Researcher: The target is a peroxiredoxin from the TACK group.

Target sequence: MTIFVSRVCSEKVEKKNKLAIIAWSGTVDKLYPVAILSSAAAAGGWEVEVFFTFWGLNAIRKEMLNAPPKISADFAEYGPAVAQAIKQMNFPAWHELLRQAKAMGNVRVYACSTTMEMFGIKDKSALADFVDDVVGAATFLERAKDAAVTLFI

Starting nanobody, numbered sequentially along its chain: EVQLVESGGGLVQAGGSLRLSCAASGFTVSTSAMTWYRQAPGKEREWVAAIFPGFIIAYADSVKGRFTISRDNSKNTVYLQMNSLKPEDTAVYYCNVVAKGPSGRYEKYWGQGTQVTVSS

Modelled complex:
């Protein structure tokens, strides 16, 4: 029997236990999964790379973290019920969960340089203190190419 | 101050069960990421199971289906129920929390550990 499939993969970049997330969405129904998956990966000893771009980058501006959370328009009618559930569970804000994930393990957070230019954001001092660096898409792709799991949220 | 006290370890025969407890003080378990790790002699500490706010639970492949992590918010305690124990589960088991320290920053805190020994 020929073991063709295993040899076809021998020249590819070896995958690491690394989770790479493009955080494009700026609503809490999408940002909670970013934080939760980062937490699970960090707890498991995985490397985590999170790239905030477009509406995700807007959500990590300092003033936006202090504003009332928003839910996507598709689920707007569930907003009050979701808010009540979070309050009753004493569930942390999504960005507090992400801060916990960073403290737990190897979580690196990037802000998209192109989006910052598009939105008129001068430097990362306008962004949450958990942002490690401002990078472009090419730099993120190089960091993500050996990730076992890559997600767009 | 954050404190974690593990208990419930001991000697057990292969196929047996143990329940570990991690009693917490100085923080609330329901809003914190809490994790069980283990370290066998001569090996690096390895992740076993984690419980996050909202009942988000994760297990290492080596224990999935045999171990169950849970918490009791009224007792501020996290548990690890270990069933179908194997000799390779022999290790010191540590609980861990990520909680805000005096600086206001999230930091890792560890318990002193509890020994689990599984005889063949």
């Amino acid at each position: 029997m020929t073991i063709f499939v295993s040899r076809v993969c021998s020249e590819k970049v070896e995958k690491k236990n690394k989770l790479a997330i493009i955080a494009w969405s700026g609503t809490v129904d999408k940002l909670y999964p970013v934080a939760i998956l980062s937490s699970a990966a960090a707890a498991g000893g995985w490397e985590v790379e999170v790239f905030f771009t477009f509406w995700g980058l807007n959500a990590i501006r300092k003033e936006m973290l202090n504003a009332p959370p928003k839910i996507s328009a598709d689920f707007a009618e569930y907003g009050p019920a979701v808010a009540q559930a979070i309050k009753q569970m004493n569930f942390p804000a999504w960005h507090e969960l992400l801060r916990q994930a960073k403290a737990m393990g190897n979580v690196r957070v990037y802000a998209c340089s192109t989006t910052m230019e598009m939105f008129g954001i001068k430097d990362k001092s306008a962004l949450a203190d958990f942002v490690d660096d401002v990078v472009g898409a090419a730099t993120f792709l190089e960091r993500a190419k050996d990730a076992a799991v890559t997600l767009f949220i | 101050e954050v404190q974690l006290v593990e208990s419930g370890g001991g000697l057990v025969q292969a196929g047996g069960s143990l329940r570990l407890s991690c009693a917490a003080s100085g923080f609330t378990v329901s809003t914190s990421a809490m994790t069980w790790y283990r370290q066998a002699p001569g090996k690096e500490r390895e992740w076993v199971a984690a419980i996050f706010p909202g009942f988000i639970i994760a297990y290492a492949d080596s224990v999935k289906g045999r171990f169950t992590i849970s918490r009791d918010n009224s007792k501020n305690t996290v548990y690890l129920q270990m069933n179908s124990l194997k000799p390779e589960d022999t290790a010191v088991y540590y609980c861990n929390v990520v909680a805000k320290g005096p600086s206001g920053r999230y930091e890792k805190y560890w318990g002193q550990g509890t020994q689990v020994t599984v005889s063949s």

Modeller: All structures and binding effects discussed here are computed, not measured.

Researcher: The first step is G54D, in CDR2, where Gly54 grazes the target's Met89 and Phe91. Is the predicted effect on affinity positive, negative, or null?

Modeller: Negative, so the starting design remains our reference, the best so far. Asp54 cannot be placed reliably, but a charge may be unwelcome beside those nonpolar side chains.

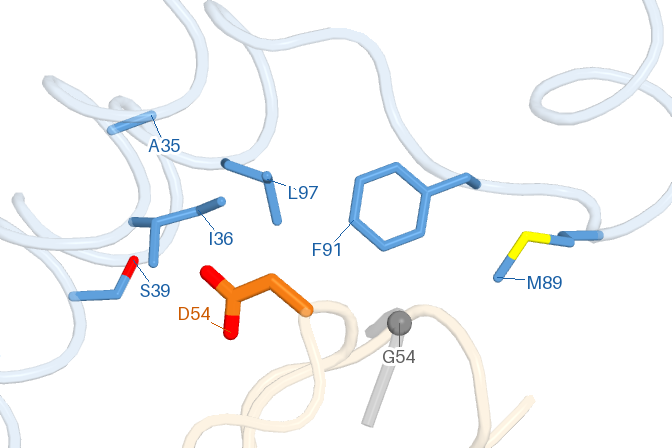
G54D, with the old residue in gray, the new in orange, and target residues including Met89 and Phe91 in blue. Here and below, any dashes link polar atoms that lie close in one sampled model; the discussion ignores those that don't recur across predictions.

Researcher: In CDR3, Tyr106 hydrogen-bonds to the target's Glu96 and rests against Arg99 and Gln100. If I order Y106H, should I expect better or worse binding than the reference?

Modeller: Worse; predicted binding drops. There is no dependable pose, though histidine's smaller ring may fail to span the same contacts.

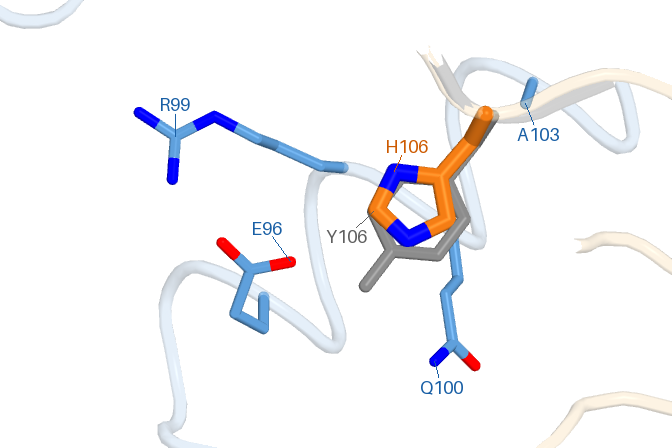
Y106H with target residues Glu96, Arg99 and Gln100.

Researcher: Y106N replaces that same tyrosine with a small amide. Would this variant lose grip on the target?

Modeller: Yes, its grip is predicted to loosen. Its placement is also uncertain. Asparagine can hydrogen-bond, but probably lacks the necessary reach and packing surface.

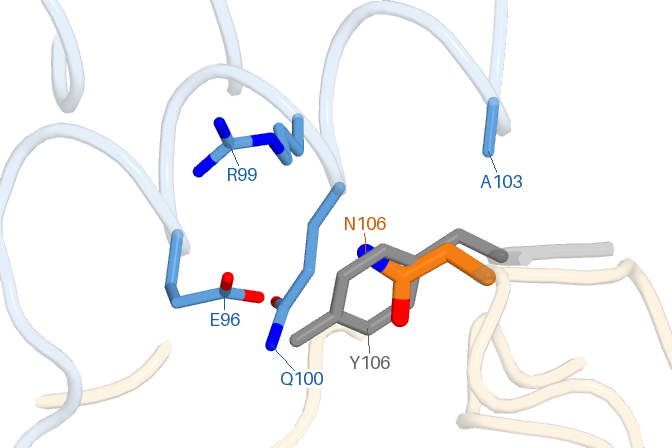
Y106N with target residues Glu96, Arg99 and Gln100.

Researcher: Ser32, in CDR1, just brushes the target's Gln100. True or false: relative to the reference, S32N would favor binding.

Modeller: True, as modelled, and S32N joins the reference. Asn32 still only brushes Gln100, while the binder's Val98 loses its packing against target Ala103. These contacts don't explain the gain.

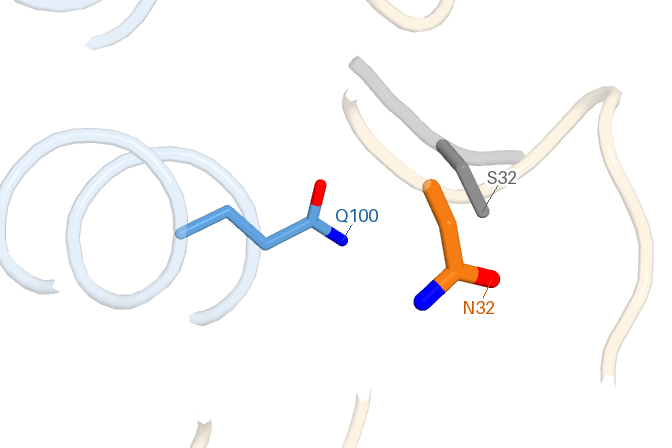
S32N with target residue Gln100.

Researcher: With Asn32 in place, the binder's Gly54 lightly touches target Phe91. Will the target be bound less tightly after G54D?

Modeller: Yes, less tightly in the prediction, so glycine stays. Asp54 lies against the target's Ile36 and Phe91, where its carboxylate probably sheds water without finding a polar partner.

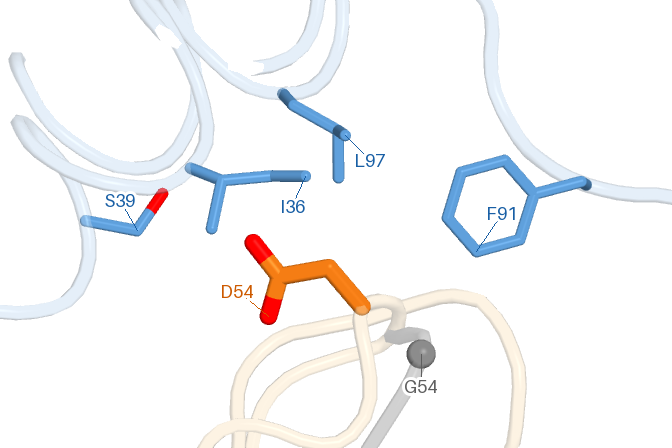
G54D with target residues including Ile36 and Phe91.

Researcher: Ile56, in CDR2, sits against the target's Ile36 and Ala40. Does I56L reduce the binder's affinity?

Modeller: No, computed affinity is about the same, and the reference keeps isoleucine. Leucine meets the same residues, suggesting that this helical patch is indifferent to where the side chain branches.

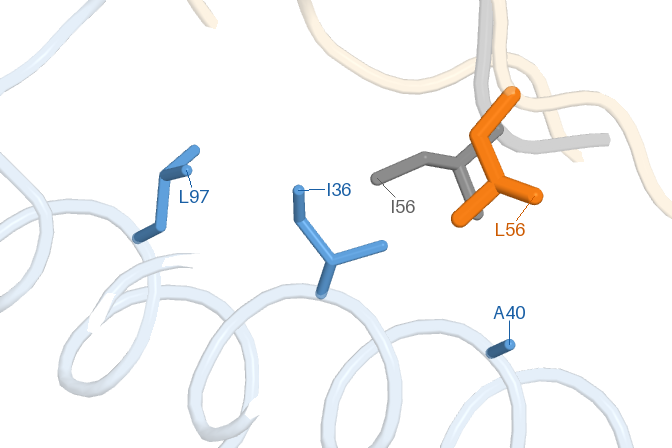
I56L with target residues Ile36, Ala40 and Leu97.

Researcher: Ala50, also in CDR2, makes only faint contact with target Ala43. Is the effect of A50S positive, negative, or null?

Modeller: Positive for predicted affinity, so A50S is carried forward. Ser50 packs against Ala43, and the binder's Ala58 now does too. A snugger fit around that part of the helix may be responsible, since no new hydrogen bond appears.

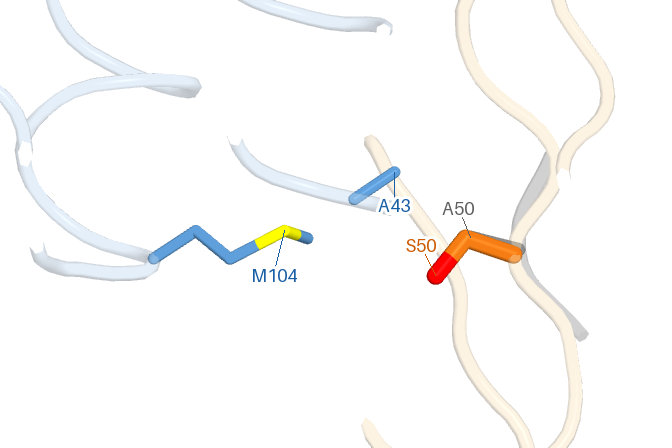
A50S with target residues Ala43 and Met104.

Researcher: Lys108, in CDR3, lies against target Met104 and hydrogen-bonds to its backbone. I'm considering ordering K108Y. Does it bind better or worse than the reference?

Modeller: Far worse; predicted binding drops sharply. Yet Tyr108 packs against target Ala103 and Met104 and hydrogen-bonds to their backbones, and the binder's Arg105 gains a salt bridge to target Asp129. Meanwhile, framework Trp47 loses its hydrogen bond to the backbone of target Ala43. The bulky ring may shift the binder out of a better fit.

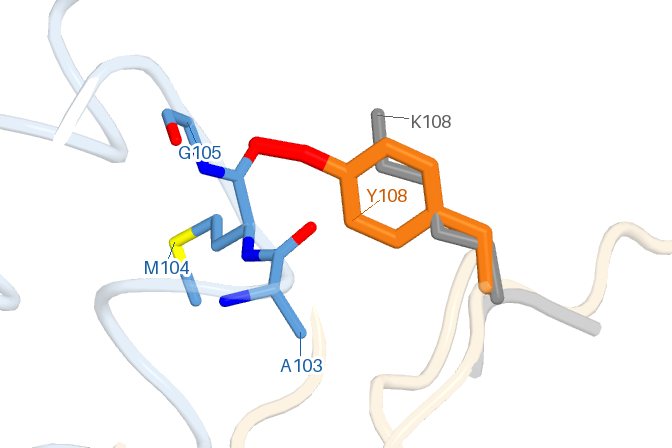
K108Y with target residues Ala103, Met104 and Gly105.

Researcher: Phe52, in CDR2, nestles against the target's Ser39, Ala43 and Met104. If F52K were made, would it lose grip?

Modeller: Yes, its modelled grip loosens, so phenylalanine stays. Lys52 reaches the same residues, but the binder's Ala58 no longer packs against Ala43. A flexible, charged chain probably suits this largely nonpolar site less well than a flat ring.

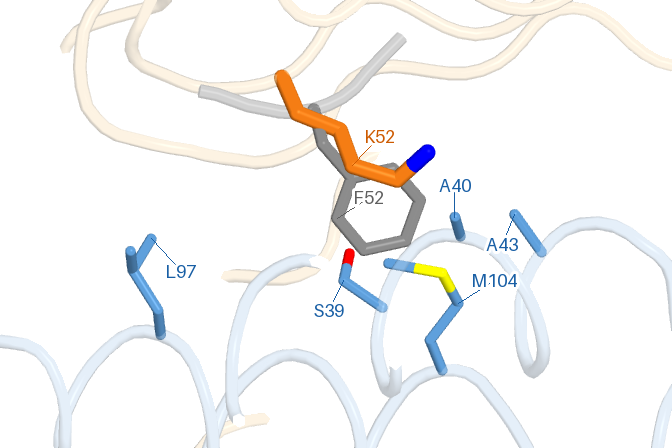
F52K with target residues including Ser39, Ala43 and Met104.

Researcher: Y106S removes the binder's ring that bonds to target Glu96 and lies along Arg99 and Gln100. True or false: this mutation would favor binding.

Modeller: False; it is predicted to disfavor binding strongly. No trustworthy pose emerges, but serine, like histidine and asparagine, is probably too short to do tyrosine's job.

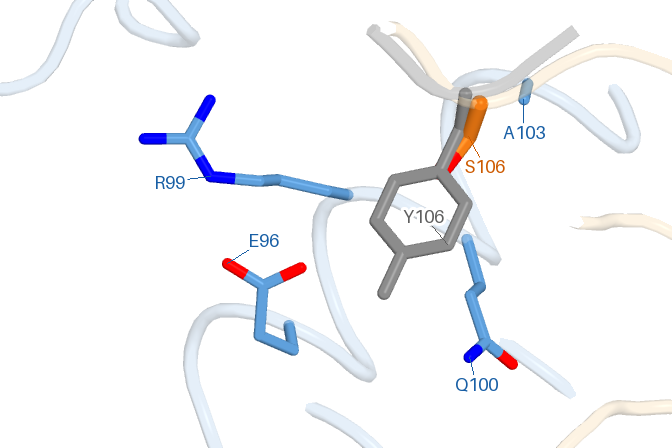
Y106S with target residues Glu96, Arg99 and Gln100.

Researcher: The reference still has Lys108, with its packing and backbone hydrogen bond at target Met104. Will the target be held less tightly after K108W?

Modeller: Yes, less tightly, by the prediction. Trp108 contacts target Ala103 and Met104 and bonds to the Ala103 backbone. Elsewhere, the binder's Ile56 and Ala58 lose their packing against target Ala40 and Ala43, respectively. As with tyrosine, a large ring here seems to unsettle other parts of the interface.

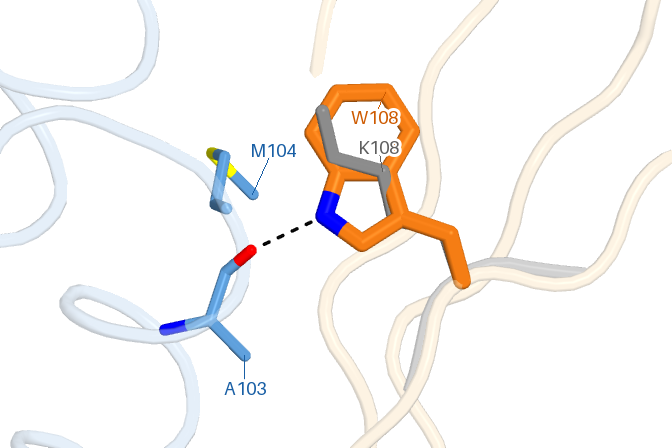
K108W with target residues Ala103 and Met104.

Researcher: Ala58, in CDR2, rests on target Ala43. Does A58R reduce affinity?

Modeller: No, it raises predicted affinity and enters the reference. Arg58 packs against target Ala40 and hydrogen-bonds to its backbone, while the binder's Ile56 gives up its packing there. Arginine's length likely lets it reach a carbonyl, adding a bond that alanine's side chain cannot make.

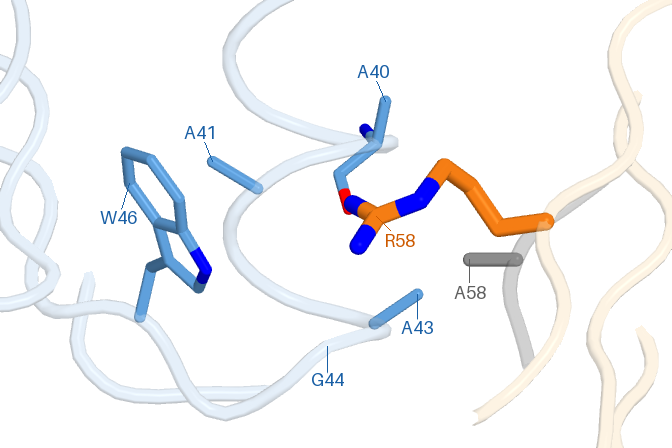
A58R with target residues including Ala40 and Ala43.

Researcher: In this new reference, Gly54 skims the target's Met89 and Phe91. Is the effect of G54D here positive, negative, or null?

Modeller: Negative for computed affinity, so it is left out. Asp54 presses against Phe91, again suggesting a cost for putting charge on a hydrophobic surface. Losing glycine's backbone freedom could also matter.

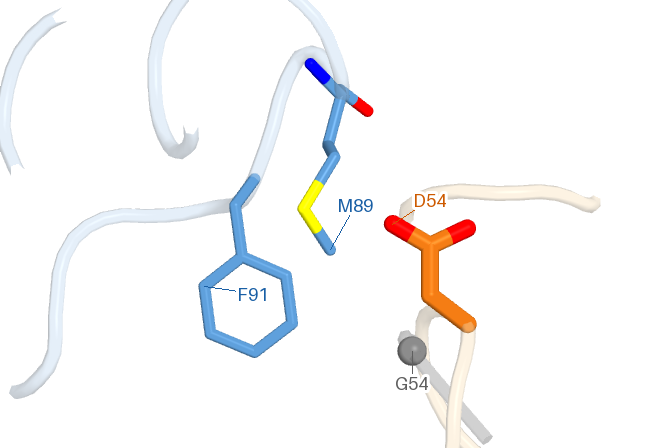
G54D with target residues Met89 and Phe91.

Researcher: The binder's Ile56 now packs only against target Ile36. Suppose I order I56T: does it bind better or worse than the reference?

Modeller: Better; predicted binding improves, and I56T is kept. Thr56 makes only glancing contact with target Ile36 and Ala40, so added packing is not the explanation. With Arg58 covering Ala40, a smaller, more polar neighbor may be easier to accommodate.

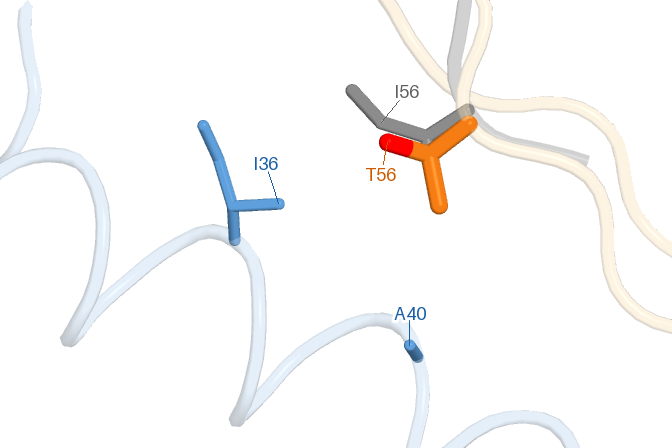
I56T with target residues Ile36 and Ala40.

Researcher: Val98, in CDR3, sits against the target's Gln100 and Met104. Would V98L lose grip?

Modeller: Yes, its grip is expected to loosen, so valine stays. Leu98 keeps those contacts and adds target Ala103, but the binder's Thr31 loses its packing against target Pro92. The extra bulk may nudge CDR1 out of position.

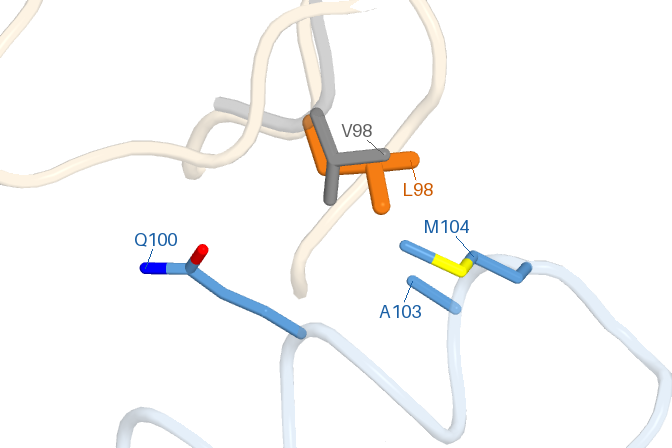
V98L with target residues Gln100, Ala103 and Met104.

Researcher: Which design comes out best overall?

Modeller: The one carrying S32N, A50S, I56T and A58R. It is predicted to bind far better than the start, and its interface is modelled with confidence.

Final sequence: EVQLVESGGGLVQAGGSLRLSCAASGFTVSTNAMTWYRQAPGKEREWVASIFPGFTIRYADSVKGRFTISRDNSKNTVYLQMNSLKPEDTAVYYCNVVAKGPSGRYEKYWGQGTQVTVSS

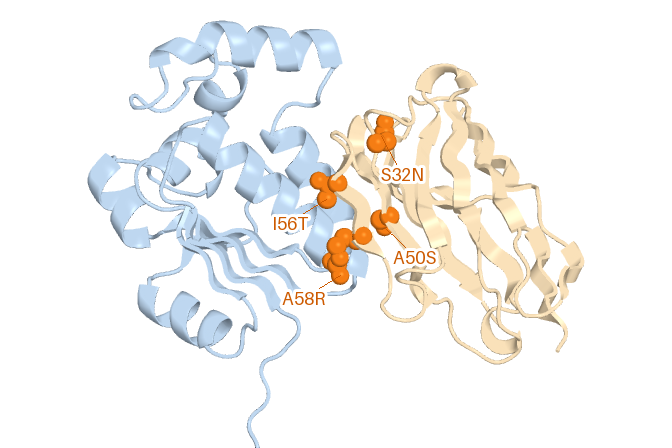
The whole final complex, with the target in pale blue, the binder in pale orange, and side chains that differ from the start as orange spheres.

Researcher: What does this target want from a binder?

Modeller: The predictions favor nonpolar packing on its helices, secured by hydrogen bonds. On the target helix running through Ile36 to Gly44, the binder's aromatic Trp47 and Phe52 cover small residues, while Trp47 and the long Arg58 bond to the backbone. Nearby, the binder's Pro53 fits against target Phe91, Pro92 and Leu97.

Along the target helix from Glu96 to Met104, the binder's Thr31 and Ala33 make backbone hydrogen bonds to Gln100, and its Lys100 forms a salt bridge with Glu96, though no step varies these. Here the predictions favor tyrosine's ring and hydroxyl at binder position 106, a compact valine at 98 and a slender lysine at 108. At the binder's lighter contacts they favor modest polar residues: Asn32, Ser50 and Thr56.

They disfavor aspartate at binder position 54, lysine at 52, shorter side chains at 106, leucine at 98 and large rings at 108. At 98 and 108, extra local contacts come with losses elsewhere and weaker predicted binding, so the favored side chains are those that preserve the fit of the whole interface.